Antibody Fv edits against a ribonuclease P protein

The binder covers a surface of β-strands, with flanking helices and loops, on the ribonuclease P protein component from the Microgenomates group. Hydrophobic side chains lie here among lysines and polar groups. The binder is an antibody Fv with chains VH and VL.

Target sequence: MLPSDRTLKATEYDKVKKLGKVYQSNSFQLLINDRKDKNLTKFGFIISNNVDKLAVHRNRVKRAMRESARQTMFSIPNGMDMIFIAKQNIVKMTTDEIMKEMKEYLLNTRFN

Starting design: VH: DVQLQESGPSLVKPSQTLSLTCSVTGDPSKVKEASWIRKFPGNRLEYMGYVSTSGSTYYNPSLKSRISITRDTSKNQYYLDLNSVTTEDTATYYCANVGMNYWGQGTLVTVSA VL: DIVLTQSPATLSVTPGNSVSLSCRASQSIDFLLHWYQQKSHESPRLLIKYADILESGIPSRFRGRGRGTRFRLSINSVETEDFGMYFCQQTFSSNWTFGGGTKLEIK

All structures and outcomes here come from computation, with nothing measured in the lab. Residues are numbered sequentially along each chain, not by an antibody scheme. Each trial is compared with the working design, the best one so far.

Trial 1. VL Phe31→Ser is strongly disfavored by the calculation. This CDR-L1 ring rests against target Lys17 and Ile46, and the serine variant cannot be placed on the target with confidence. A small polar side chain probably cannot cover the isoleucine and the lysine's hydrocarbon stem.

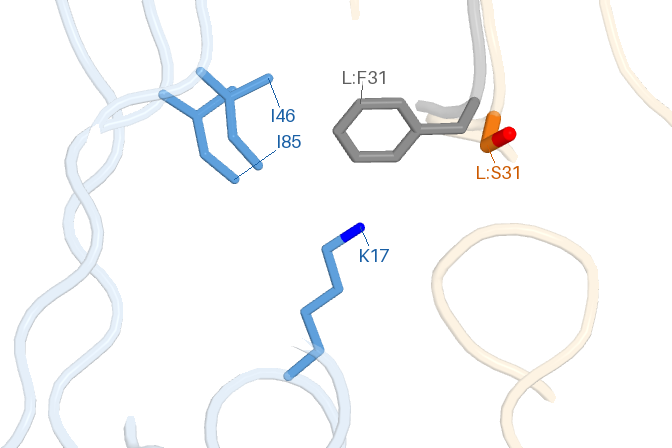
VL Phe31→Ser, with the old side chain in gray, the new one in orange, and target Lys17, Ile46 and Ile85 in blue. Each close-up shows one of several predicted models, with close polar atoms joined by dashes; the text goes by what most predictions agree on, which may be fewer bonds.

Trial 2. VL Ser56→Phe/VL Phe92→Gln is disfavored by a wide margin. In CDR-L3, Phe92 lies against target Asn50, Val51 and Gln88 and forms a backbone hydrogen bond with Gln88. Glutamine keeps only the Gln88 packing, and VL Ser28 stops packing against Asn50. In CDR-L2, Ser56 grazes target Lys18, while Phe56 finds no lasting partner. Position 92 may prefer a hydrophobic side chain, but either edit could be responsible.

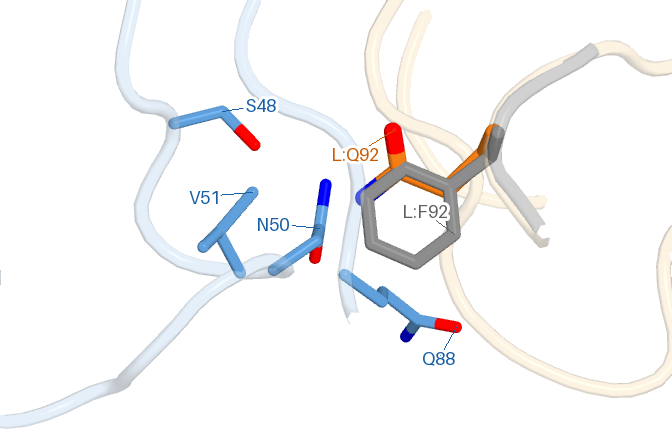
VL Phe92→Gln beside target Asn50, Val51 and Gln88.

Trial 3. VH Gly99→Asn/VL Phe31→Met is heavily disfavored. Gly99 in CDR-H3 only brushes target Val22, and the variant has no reliable pose. Flexible methionine may replace the ring poorly over target Lys17 and Ile46, or CDR-H3 may need glycine's backbone freedom.

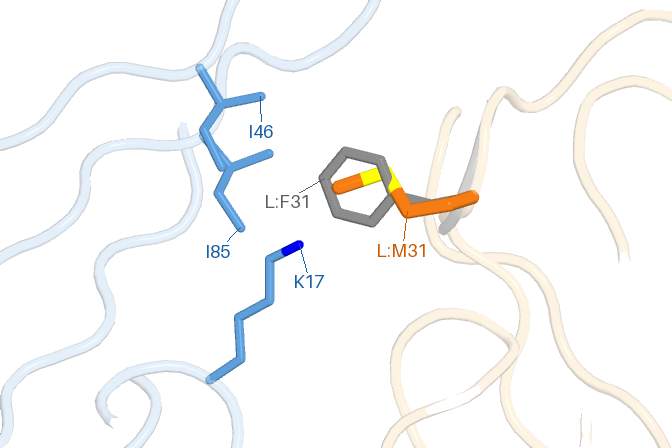
VL Phe31→Met, laid onto the earlier design's pose, with target Lys17, Ile46 and Ile85.

Trial 4. VL Ile53→Arg gives a variant that the calculation strongly disfavors. Ile53 in CDR-L2 nestles against Asp14, Lys17 and Lys18 on a target helix. With arginine the placement is uncertain, plausibly because a long, positive side chain suits the two lysines poorly despite the nearby aspartate.

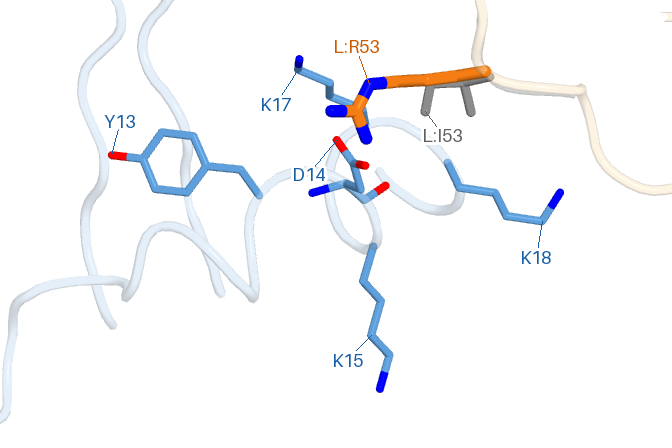
VL Ile53→Arg, laid onto the earlier design's pose, near target Asp14, Lys17 and Lys18.

Trial 5. VL Phe31→Tyr is disfavored. Tyrosine meets target Lys17 and Ile46 just as phenylalanine does, so the contacts do not explain the drop. One possibility is the cost of burying a hydroxyl without a hydrogen-bond partner.

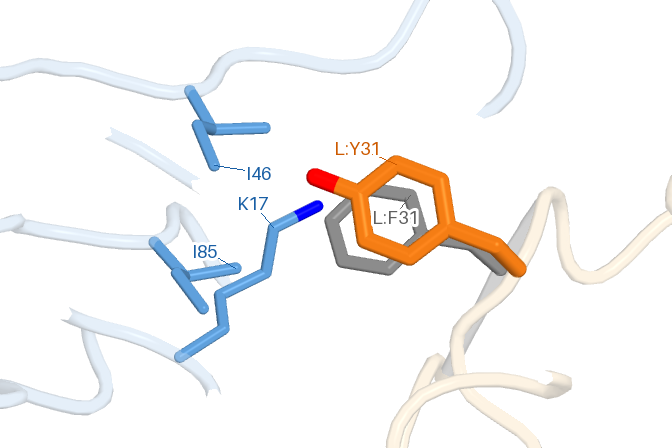
VL Phe31→Tyr with target Lys17, Ile46 and Ile85.

Trial 6. VL Asp30→Leu/VL Trp96→Ser is sharply disfavored. Asp30 in CDR-L1 hydrogen-bonds to target Ser48, and Trp96 in CDR-L3 leans on target Gln24. No dependable pose emerges for the variant. Leucine may fit its polar surroundings badly, or serine may be too short to reach Gln24.

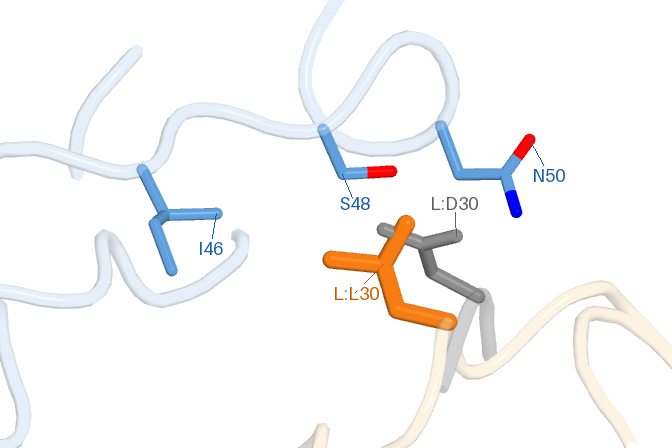
VL Asp30→Leu near target Ile46, Ser48 and Asn50.

Trial 7. VH Glu33→Gln is favored by the calculation and enters the working design. At this CDR-H1 position, both residues sit against target Tyr23 and hydrogen-bond to target Tyr105 and the Gln24 backbone. Elsewhere, VH Thr53 loses its packing with Tyr23, and VL Phe92 its backbone bond to target Gln88. The contacts thus offer no clear reason for the gain, though a neutral amide is probably easier to bury than a carboxylate.

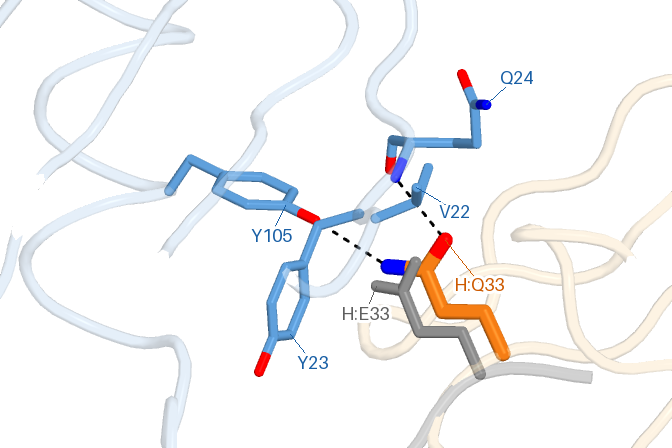
VH Glu33→Gln among target Val22, Tyr23, Gln24 and Tyr105.

Trial 8. VH Thr53→Ala/VL Trp96→Glu is favored, and both edits are carried forward. Thr53 in CDR-H2 only skims target Thr109, whereas alanine settles against target Tyr23. Glu96 replaces ring packing with a hydrogen bond to target Gln24. VH Gln33 gains a bond to the target Val22 backbone, VH Ser54 meets target Tyr105, and VL Phe92 regains its backbone bond. Against this, VH Tyr50 loses a bond to target Lys87, and VL Ile53 its contact with target Asp14. The Fv may seat better along the strand, but neither edit can be credited alone.

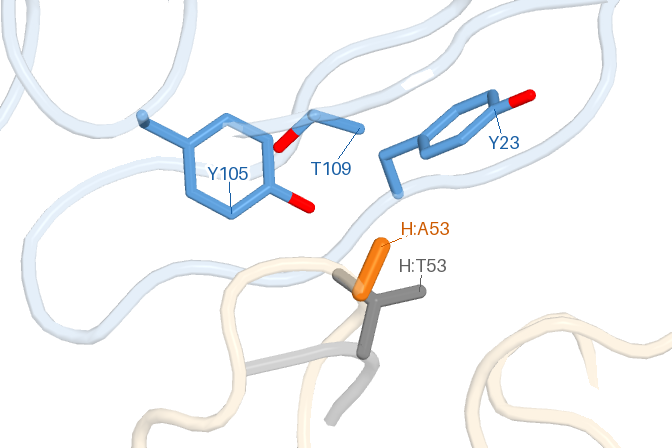
VH Thr53→Ala with target Tyr23, Tyr105 and Thr109.

Trial 9. VL Phe92→Tyr makes no appreciable difference and is not kept. Tyrosine preserves the ring's contacts and adds hydrogen bonds to the backbone of target Asn50 and Val51, while VL Ser94 gains one to target Lys87. The new bonds may merely repay the cost of taking polar groups out of water.

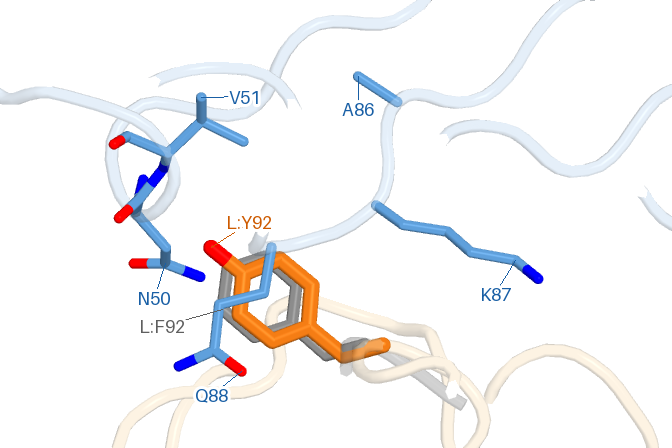
VL Phe92→Tyr beside target Asn50, Val51, Lys87 and Gln88.

Trial 10. VH Lys32→Asp/VH Gln33→Glu comes out about even, so the working design stands. In CDR-H1, position 32 trades a hydrogen bond to the target Asn112 backbone for a salt bridge with target Lys21. Glu33 still touches target Tyr23 but lacks glutamine's bonds to target Val22, Gln24 and Tyr105. A gain and a loss may be cancelling.

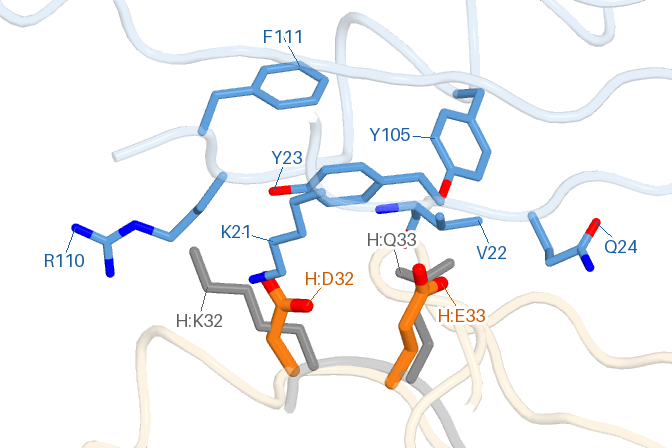
VH Lys32→Asp/VH Gln33→Glu with target Lys21, Val22, Tyr23, Gln24 and Tyr105.

Trial 11. VH Lys32→Gln/VL Leu32→Tyr is strongly disfavored. VH Gln32 gives up the bond to target Asn112 and makes only glancing contact with target Tyr23 and Arg110. In CDR-L1, VL Tyr32 retains leucine's packing against target Ile85 and adds a bond to the target Ala86 backbone. The lost VH bond or the bulkier VL side chain could be at fault.

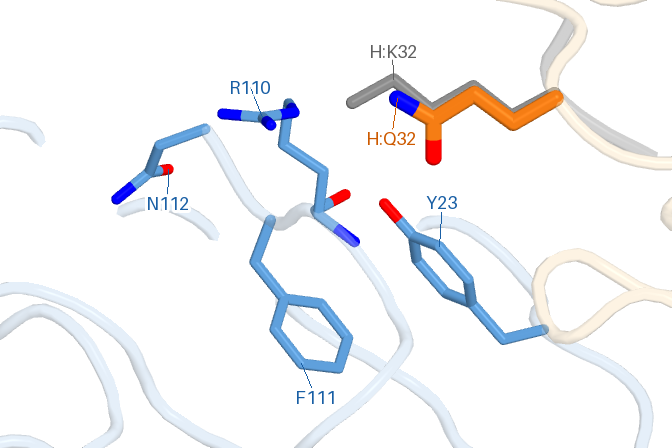
VH Lys32→Gln near target Tyr23, Arg110 and Asn112.

Trial 12. VH Gln33→Phe/VL Leu54→Asn is disfavored by a large margin. Phenylalanine stays against target Tyr23, but its ring cannot make glutamine's hydrogen bonds, and VH Ala53 and Ser54 lose their packing with the target tyrosines. In CDR-L2, Asn54 lacks the backbone bond that Leu54 makes to target Lys18. Losses on either chain could account for the result.

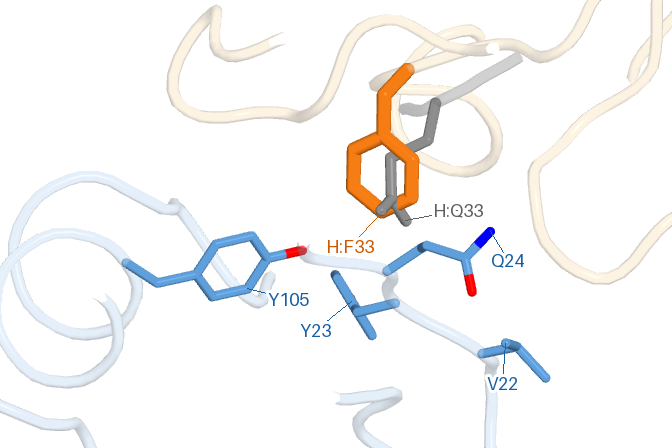
VH Gln33→Phe among target Val22, Tyr23, Gln24 and Tyr105.

Trial 13. VH Lys30→Leu/VH Lys32→Asp is a pair the calculation favors, and both join the working design. Lys30 in CDR-H1 just reaches target Lys21, while leucine has no consistent contact. Asp32 again exchanges the bond to target Asn112 for a salt bridge with Lys21. Removing two positive charges and adding a negative one near that lysine probably helps, although neither edit is tested alone.

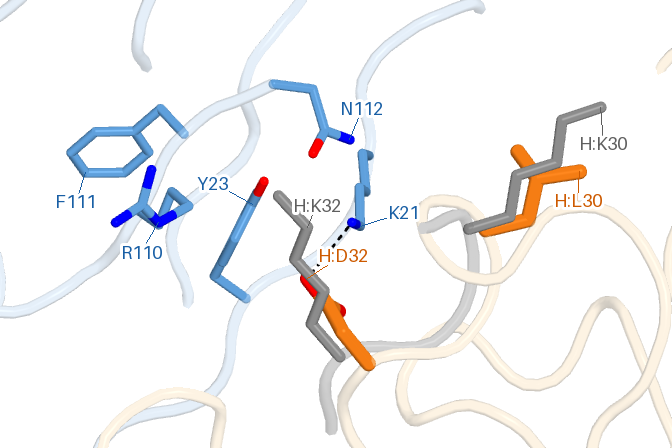
VH Lys30→Leu/VH Lys32→Asp with target Lys21, Tyr23, Arg110 and Asn112.

Trial 14. VH Ala53→Ser/VL Leu32→Tyr is disfavored. Serine loses alanine's packing with target Tyr23 and, like threonine earlier, only grazes target Thr109. Tyr32 keeps the contact with target Ile85, adds one with Ser48 and bonds to the Ala86 backbone. Extra contacts therefore do not ensure a gain, though which edit carries the cost is unresolved.

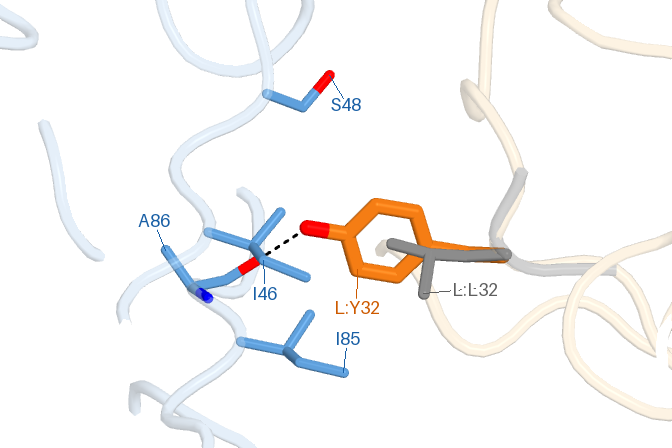
VL Leu32→Tyr beside target Ile46, Ser48, Ile85 and Ala86.

Trial 15. VL Asp30→Gly/VL Phe92→Leu is neither favored nor disfavored, and is not adopted. Glycine loses the contacts with target Ser48 but bonds through its backbone to target Asn50. Leucine keeps the packing and backbone bond with target Gln88 while letting go of Asn50 and Val51. VL Ser28 also stops packing against Asn50, and VL Ser94 gains a bond to target Lys87. The new bonds may offset the losses.

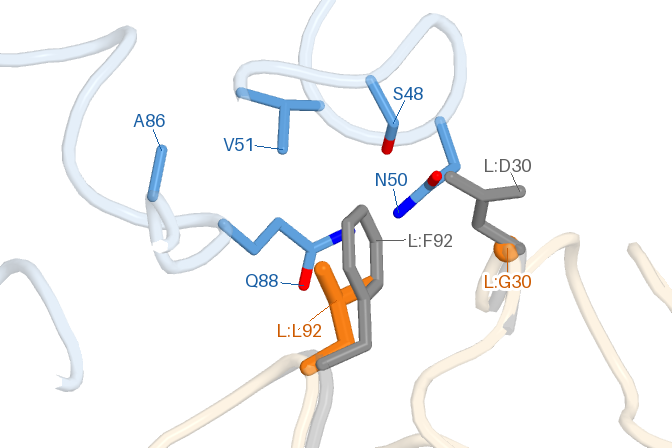
VL Asp30→Gly/VL Phe92→Leu with target Ser48, Asn50, Val51 and Gln88.

The best design overall is that of trial 13, which the calculation strongly favors over the start. It carries VH Lys30→Leu/VH Lys32→Asp/VH Glu33→Gln/VH Thr53→Ala/VL Trp96→Glu.

Final design: VH: DVQLQESGPSLVKPSQTLSLTCSVTGDPSLVDQASWIRKFPGNRLEYMGYVSASGSTYYNPSLKSRISITRDTSKNQYYLDLNSVTTEDTATYYCANVGMNYWGQGTLVTVSA VL: DIVLTQSPATLSVTPGNSVSLSCRASQSIDFLLHWYQQKSHESPRLLIKYADILESGIPSRFRGRGRGTRFRLSINSVETEDFGMYFCQQTFSSNETFGGGTKLEIK

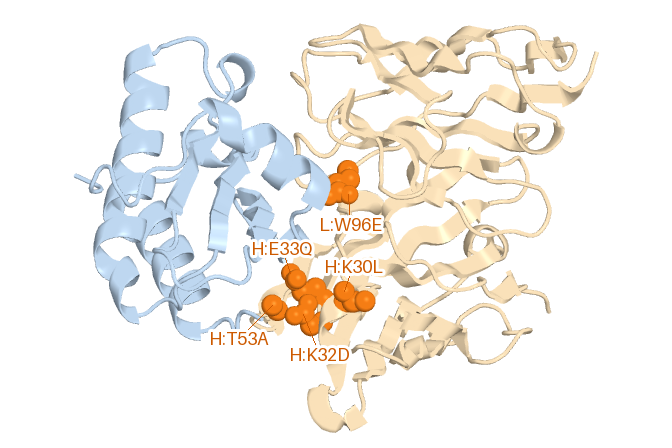
The whole final complex, with the target in pale blue, the binder in pale orange and side chains that differ from the start as orange spheres.

Along the target strand from Lys21 to Gln24, the predictions favor matched polar groups, most clearly a neutral amide at VH 33 that bonds to the backbone. Paired edits also support an acid at VH 32 facing Lys21, an uncharged residue at VH 30, a small nonpolar one at VH 53 against Tyr23, and glutamate at VL 96 reaching Gln24.

Around target Lys17, Ile46 and Ile85, the predictions favor hydrophobic packing: phenylalanine at VL 31, isoleucine at VL 53 and, less certainly, leucine at VL 32. Beside target Gln88, VL 92 accepts phenylalanine, tyrosine or, together with VL Gly30, leucine.

The predictions argue against serine or tyrosine at VL 31 and arginine at VL 53. On evidence from pairs only, they also discourage aromatic rings at VH 33 and VL 32, and glutamine at VL 92.